Fitting a nanobody to a Lachnospiraceae transcriptional regulator

A phenylalanine sits between an arginine and a proline in one loop of the target, a large aromatic ring among mostly polar neighbors. The protein is a predicted transcriptional regulator from Lachnospiraceae, or possibly one domain of it, and the binder was a nanobody. All structures and outcomes described here were computed, and none was measured in an assay.

Target sequence: MEFGNRLRKLRNQNGLSQKEVAIAISVSVNAISQYETNKRFPEPDVLVRLCKYYKISADYLLGLTEQQRSPQTTGEVLENTLSREQHVILDELIKMLNKEENIDGKHKDI

Starting nanobody: QVQLQESGGGLVQAGGSLRLSCAASGSSSIILEMGWYRQAPGKQREFVAISIARAAFYAGSVKGRFTISRDNAKNTVYLQMNSLEPEDTAVYYCNVWIRGTQYWGQGTQVTVSA

Folding the sequences together gives this model.
Amino acid sequence: MEFGNRLRKLRNQNGLSQKEVAIAISVSVNAISQYETNKRFPEPDVLVRLCKYYKISADYLLGLTEQQRSPQTTGEVLENTLSREQHVILDELIKMLNKEENIDGKHKDI
Amino acid sequence: QVQLQESGGGLVQAGGSLRLSCAASGSSSIILEMGWYRQAPGKQREFVAISIARAAFYAGSVKGRFTISRDNAKNTVYLQMNSLEPEDTAVYYCNVWIRGTQYWGQGTQVTVSA
């Protein structure tokens, strides 16, 4: 199944319109439509926002695993073995975004 | 200024192979997402393959035939295209994301004859 079809299926399984998702993750409705019809692939920060919104791992969103559920909290994600393939891409994206932001990386306070 | 240099396109018979390359220069920032899109005559540009972090994703029509890879030291992304079909005929565009900005190559023509 292509990525866009997978994304549309996920949205429909949650009973959401394209507009509801677009508002929730701060993109245009046209962007959601383009992702779902395989015209465009989401940029890295959009992938992160989708994972956070649906509470799923990046690996599940991208079809690399059948395990739909990510750990319920960040603590569970950091708990070792359960996070290996489920969060590898998400952790790498966050790491790369922080390095691109800057050198001495300002960390989140909360 | 970010510059993308694509190469490797051309004319090939059905069943043949081509390898596309795209080198990104002009930025010291890490490139998070690199990939390939294509546009056939009269159609909208469509995603072909994306390399993000250590993962690769493909459009369904090319999965199993195309392989994307990247060399982060050279900021270069490759597309190995095998078992080419006439439906793969298109202009192929390199695409990268740097600091939330999308950059496009000028495109390279791939033509697959029957």

Residues are numbered sequentially along each chain, not by an antibody scheme. Each step made substitutions in the nanobody's binding loops (CDR1, CDR2 and CDR3) and compared the variant with the current lead, the best design up to that point. The starting nanobody was the first lead. It could not be placed reliably on the target, so its residues had no known partners.

Step 1 combined R54M in CDR2 with W97R in CDR3, removing a positive charge from one loop and trading a large ring for a charge in the other. The variant was a poorer predicted binder. It too lacked a dependable position on the target, leaving no contacts to explain the decline.

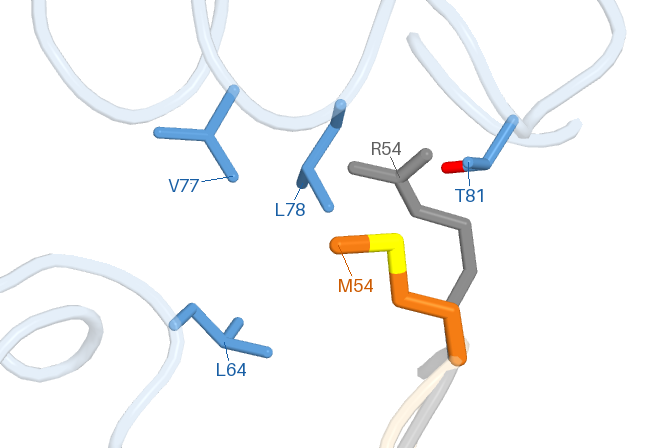
R54M near target L64, V77, L78 and T81, with the old binder overlaid on the new pose; the old side chain is gray, the new one orange and the target's residues blue. In every panel, a dashed line is a polar contact in that particular model; only those that persist from model to model count as bonds in the text.

Step 2 enlarged two nonpolar side chains, through L32F in CDR1 and A55I in CDR2. Computed binding went down, and the placement stayed uncertain. Extra hydrophobic bulk generally pays only where the target has room to bury it.

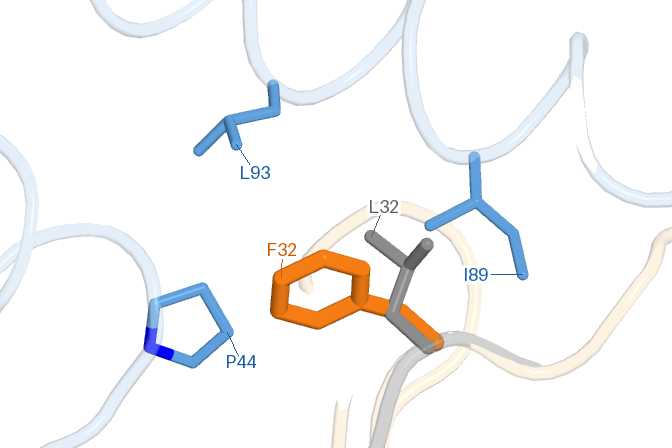
L32F near target P44, I89 and L93, with the old binder overlaid on the new pose.

Step 3 introduced R54Y and F57S in CDR2 and R99S in CDR3, replacing two arginines and a phenylalanine with hydroxyl-bearing residues. Together they were predicted to destabilize the complex. No reliable interface emerged to show which was responsible.

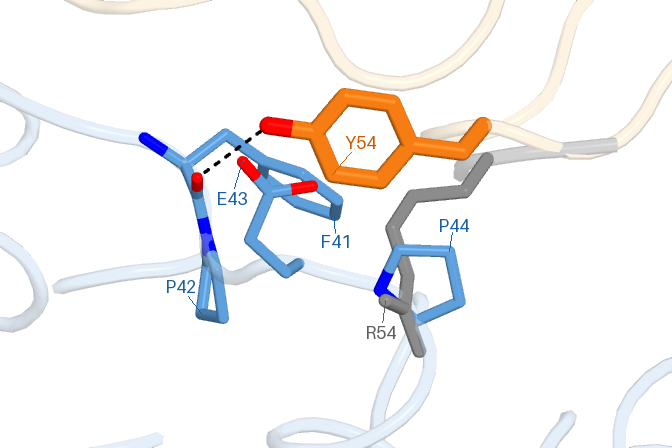
R54Y near target F41, P42, E43 and P44, with the old binder overlaid on the new pose.

In step 4, L32K put a charge into CDR1 while R54W exchanged a charge in CDR2 for a broad aromatic surface. The result was a poorer predicted binder, again without a settled position.

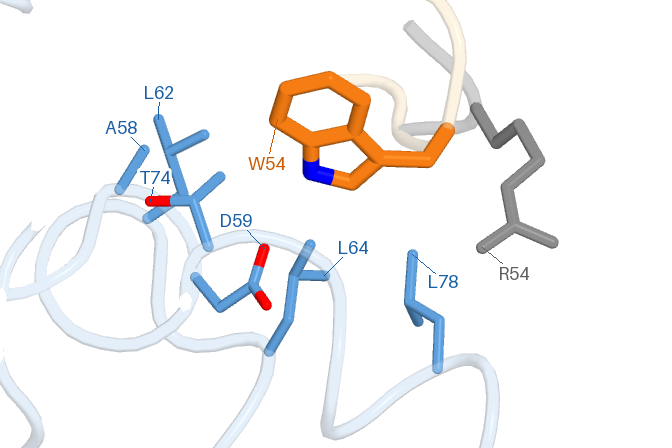
R54W near target D59, L62, L64 and L78, with the old binder overlaid on the new pose.

Step 5 made three conservative substitutions, S29A and I30V in CDR1 and I52M in CDR2. Computed binding was essentially unchanged and the placement remained unresolved, so the starting design was kept.

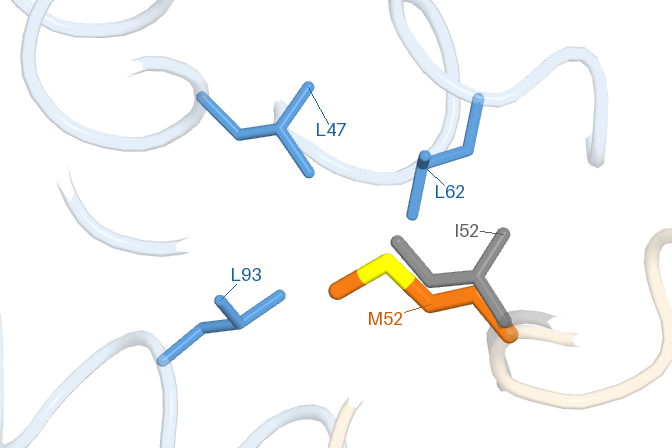
I52M near target L47, L62 and L93, with the old binder overlaid on the new pose.

Step 6 placed tyrosines in CDR2 and CDR3, through F57Y and R99Y. Computed binding fell. Tyrosine can both pack and form hydrogen bonds, but no trustworthy contact of either kind could be assigned here.

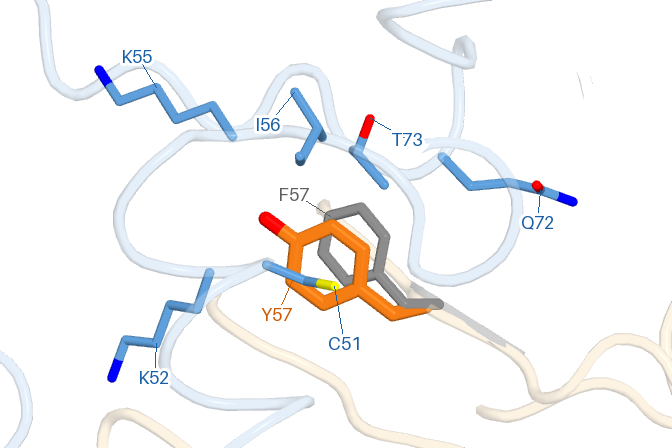
F57Y near target K52, K55, I56 and Q72, with the old binder overlaid on the new pose.

Step 7 paired S29A with F57M, which replaced a rigid ring in CDR2 with a flexible nonpolar chain. Predicted binding stayed about level and the lead did not change. This variant could be placed, however. Its A29 had no consistent partner, while M57 lay against target F41 and L62, a hydrophobic surface chemically suited to methionine.

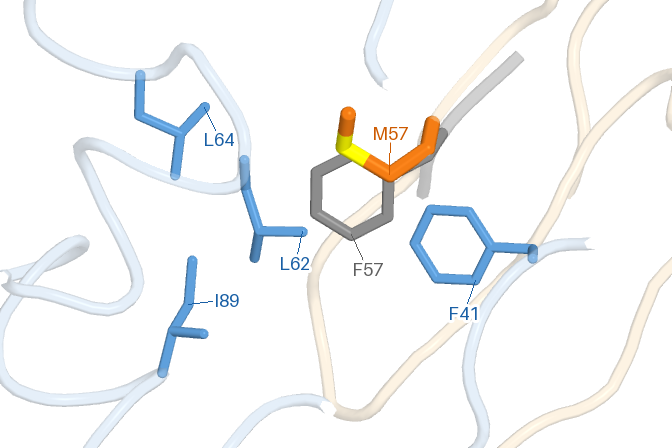
F57M with target F41, L62, L64 and I89.

Step 8 made A55N in CDR2 along with I98L and R99M in CDR3, adding polarity to one loop and removing charge from the other. The set was predicted to destabilize the complex. With the variant's position in doubt, the cause could not be traced.

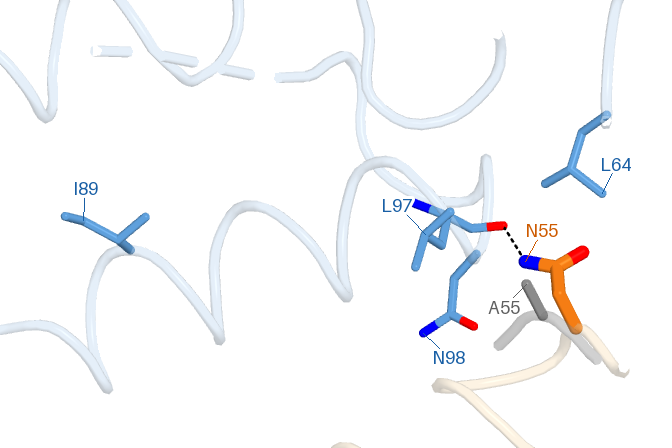
A55N near target L64, I89, L97 and N98.

Step 9 changed only CDR2, where A53G allowed more backbone freedom and F57N replaced the ring with a small amide. This was a poorer predicted binder with no definite interface, and the starting design remained the current lead.

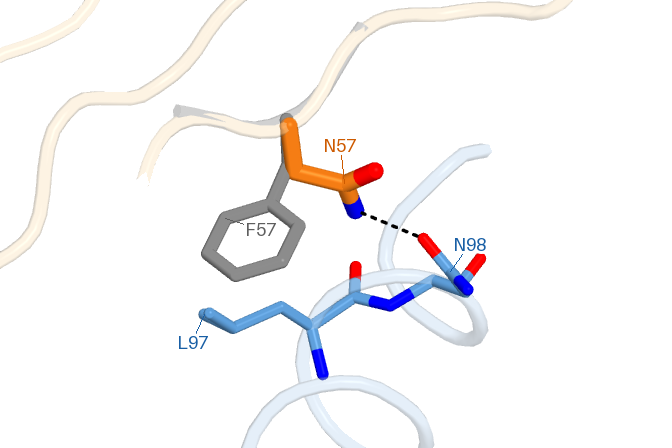
F57N near target L97 and N98, with the old binder overlaid on the new pose.

Step 10 exchanged two charged residues for tyrosines, E33Y in CDR1 and R54Y in CDR2. Computed binding went up, and the variant became the current lead. Its Y33 packed against target F41, E43 and P44 and hydrogen-bonded to the backbone of P42, while Y54 rested on target L64, E85 and Q86. Tyrosine plausibly suited the F41 loop because it offered both a flat face and a hydrogen-bonding group, whereas glutamate would have brought a like charge near target E43. Neither substitution was tested alone, and R54Y had also been part of the decline in step 3.

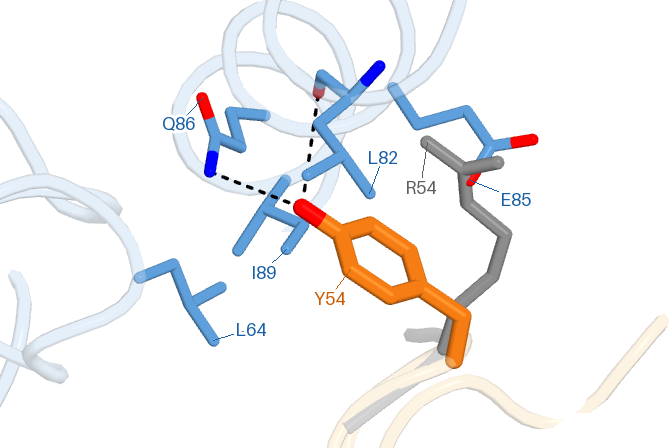
R54Y with target L64, L82, E85, Q86 and I89, with the old binder overlaid on the new pose.

Step 11 applied Y33R and A55L to this lead, in which Y33 lay along the target loop from F41 to P44 and A55 touched target L64. The variant was a far poorer predicted binder and could no longer be placed reliably. Arginine may have failed to reproduce the ring's fit, or leucine may have been too large for the space beside L64. Both were discarded.

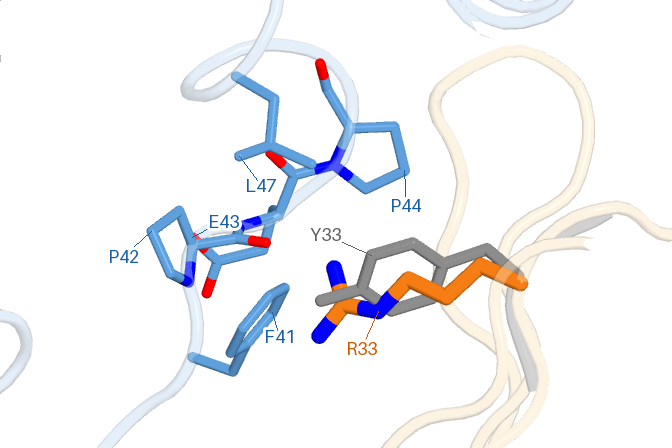
Y33R with target F41, P42, E43 and P44, with the variant overlaid on the earlier design's pose.

Step 12 trimmed CDR3 with I98S and R99G, at positions that had no lasting contact with the target. Computed binding hardly moved, and the lead was retained. Both new residues only grazed target M96, and the binder's Y54 lost touch with target Q86. The original side chains apparently contributed little in this pose.

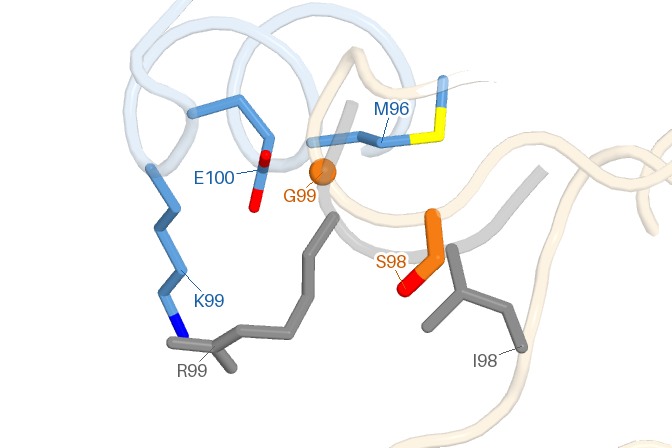
R99G and I98S with target M96, K99 and E100.

Step 13 combined F57N in CDR2 with G100R in CDR3. The binder's F57 had packed against target F3, F41 and L62, whereas G100 had no regular partner. The pair was predicted to stabilize the complex greatly, and the variant became the current lead. In a shifted pose, N57 still touched F41 and L62 and added a hydrogen bond to the L62 backbone. R100 lay against target L97 and hydrogen-bonded to its backbone. Elsewhere, the binder's A55 reached L62, and Y54 gave up target Q86 while gaining a hydrogen bond to target D59.

The gain probably came from adding backbone hydrogen bonds in separate regions while keeping much of the packing, though the credit could not be divided. F57N had accompanied a decline in step 9, so any benefit likely depended on the surrounding residues.

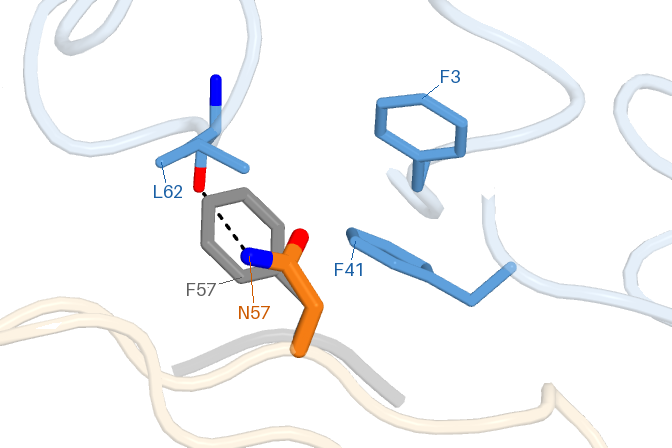
F57N with target F3, F41 and L62.

Step 14 introduced S28W in CDR1 and R99G in CDR3. S28 had no steady partner, but in this lead the binder's R99 touched target K99 and E101 and formed a salt bridge with the latter. Computed binding went down. W28 found no partner either, and G99 merely brushed target P44. The pose moved, taking the binder's L32 off target E92, L93 and M96 and onto P44, while I30 met target V88 and I89. The new packing apparently did not repay the losses. Since R99G had been tolerated in step 12, either the tryptophan or the changed setting may have mattered.

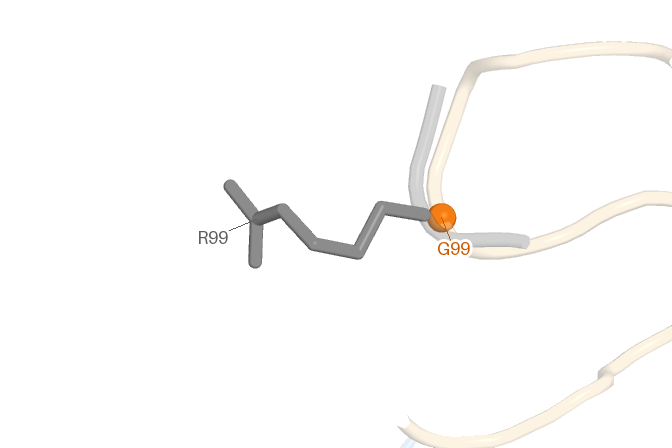
R99G, with the old binder overlaid on the new pose and no target residue close enough to be drawn.

Step 15 made S27T and L32I in CDR1 and R99Q in CDR3. S27 had no consistent contact, L32 sat on the target helix at E92, L93 and M96, and R99 held its salt bridge to target E101. This was a much poorer predicted binder. T27 remained unengaged, I32 kept E92 and L93 but traded M96 for P44, and Q99 only skimmed target P44 and E92. As the pose shifted, the binder's I30 gained target V88, I89 and E92, but Y54 left I89, and the backbone hydrogen bonds made by N57 and R100 disappeared. Losing those bonds may explain the size of the drop. Isoleucine branches closer to the backbone than leucine and could have disturbed the fit, although it was not tested alone.

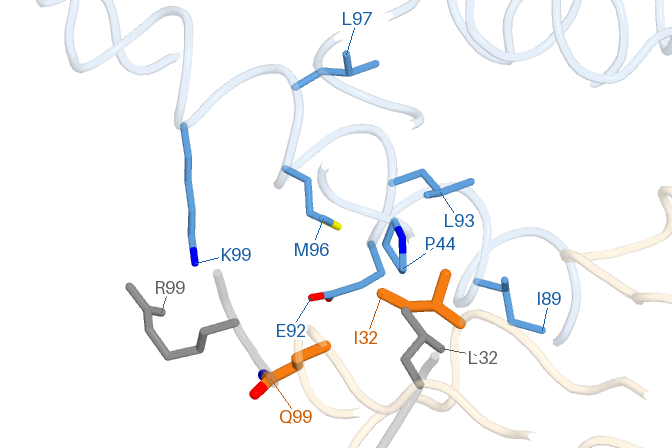
L32I and R99Q with target P44, E92, L93, M96 and K99.

Step 16 brought together A53E in CDR2 with I98V and R99S in CDR3. The binder's A53 had packed on target I89, I98 had no lasting contact, and R99 was paired with target E101. The substitutions were predicted to stabilize the complex, and all three were kept. E53 still lay against I89, presumably through the nonpolar part of its side chain, and V98 lightly touched E101. The binder's S99 packed on E101 and hydrogen-bonded to the backbone of target K99. The salt bridge was therefore dispensable, perhaps because a short hydrogen bond took its place. R99S had been in the poorer variant of step 3, so this gain again belonged to a combination in a particular setting.

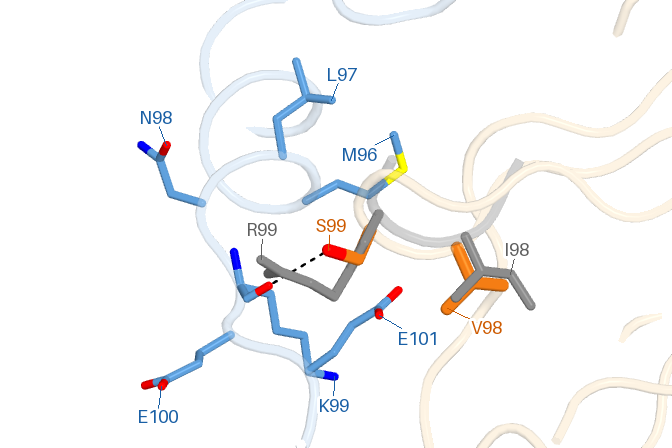
R99S and I98V with target M96, L97, N98, K99 and E101.

That variant was the best design overall, a far better predicted binder than the start, with a confidently modelled interface. It carried E33Y, A53E, R54Y, F57N, I98V, R99S and G100R.

Final nanobody: QVQLQESGGGLVQAGGSLRLSCAASGSSSIILYMGWYRQAPGKQREFVAISIEYAANYAGSVKGRFTISRDNAKNTVYLQMNSLEPEDTAVYYCNVWVSRTQYWGQGTQVTVSA

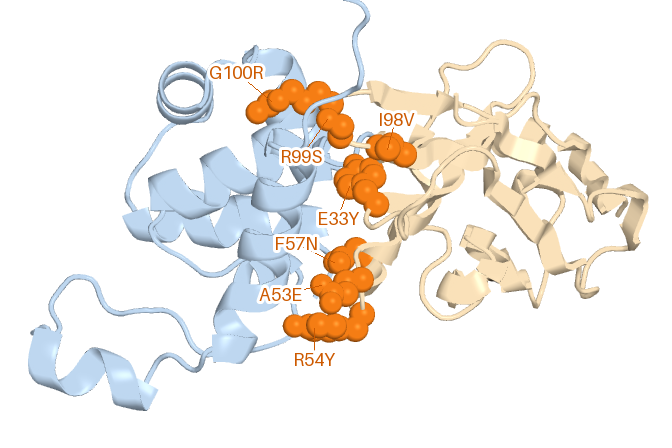
The whole final complex, with the target pale blue, the binder pale orange and the side chains that differ from the start as orange spheres.

The predictions favored a binder that surrounded target F41 and its loop with aromatic and aliphatic side chains. Tyrosine at binder position 33 bonded to the P42 backbone and, with W97, packed on target E43 and P44. The unchanged framework also took part: F47 and I50 covered F41, and Y37 and F47 hydrogen-bonded to the loop's backbone. Along the neighboring hydrophobic surface, the models favored compact packing, with binder I52 on target F41 and L62, A55 on L62 and L64, E53 on I89, and L32 on E92, L93 and M96.

Around this packing, the predictions favored polar side chains able to reach the target's backbone: asparagine at binder position 57 for L62, serine at 99 for K99, and arginine at 100 for L97. They disfavored combinations that replaced Y33 while enlarging A55, or that drew position 32 away from target M96, even when new contacts formed elsewhere. Because every substitution came with others, these preferences apply most safely to the combinations and the pose in which they appeared.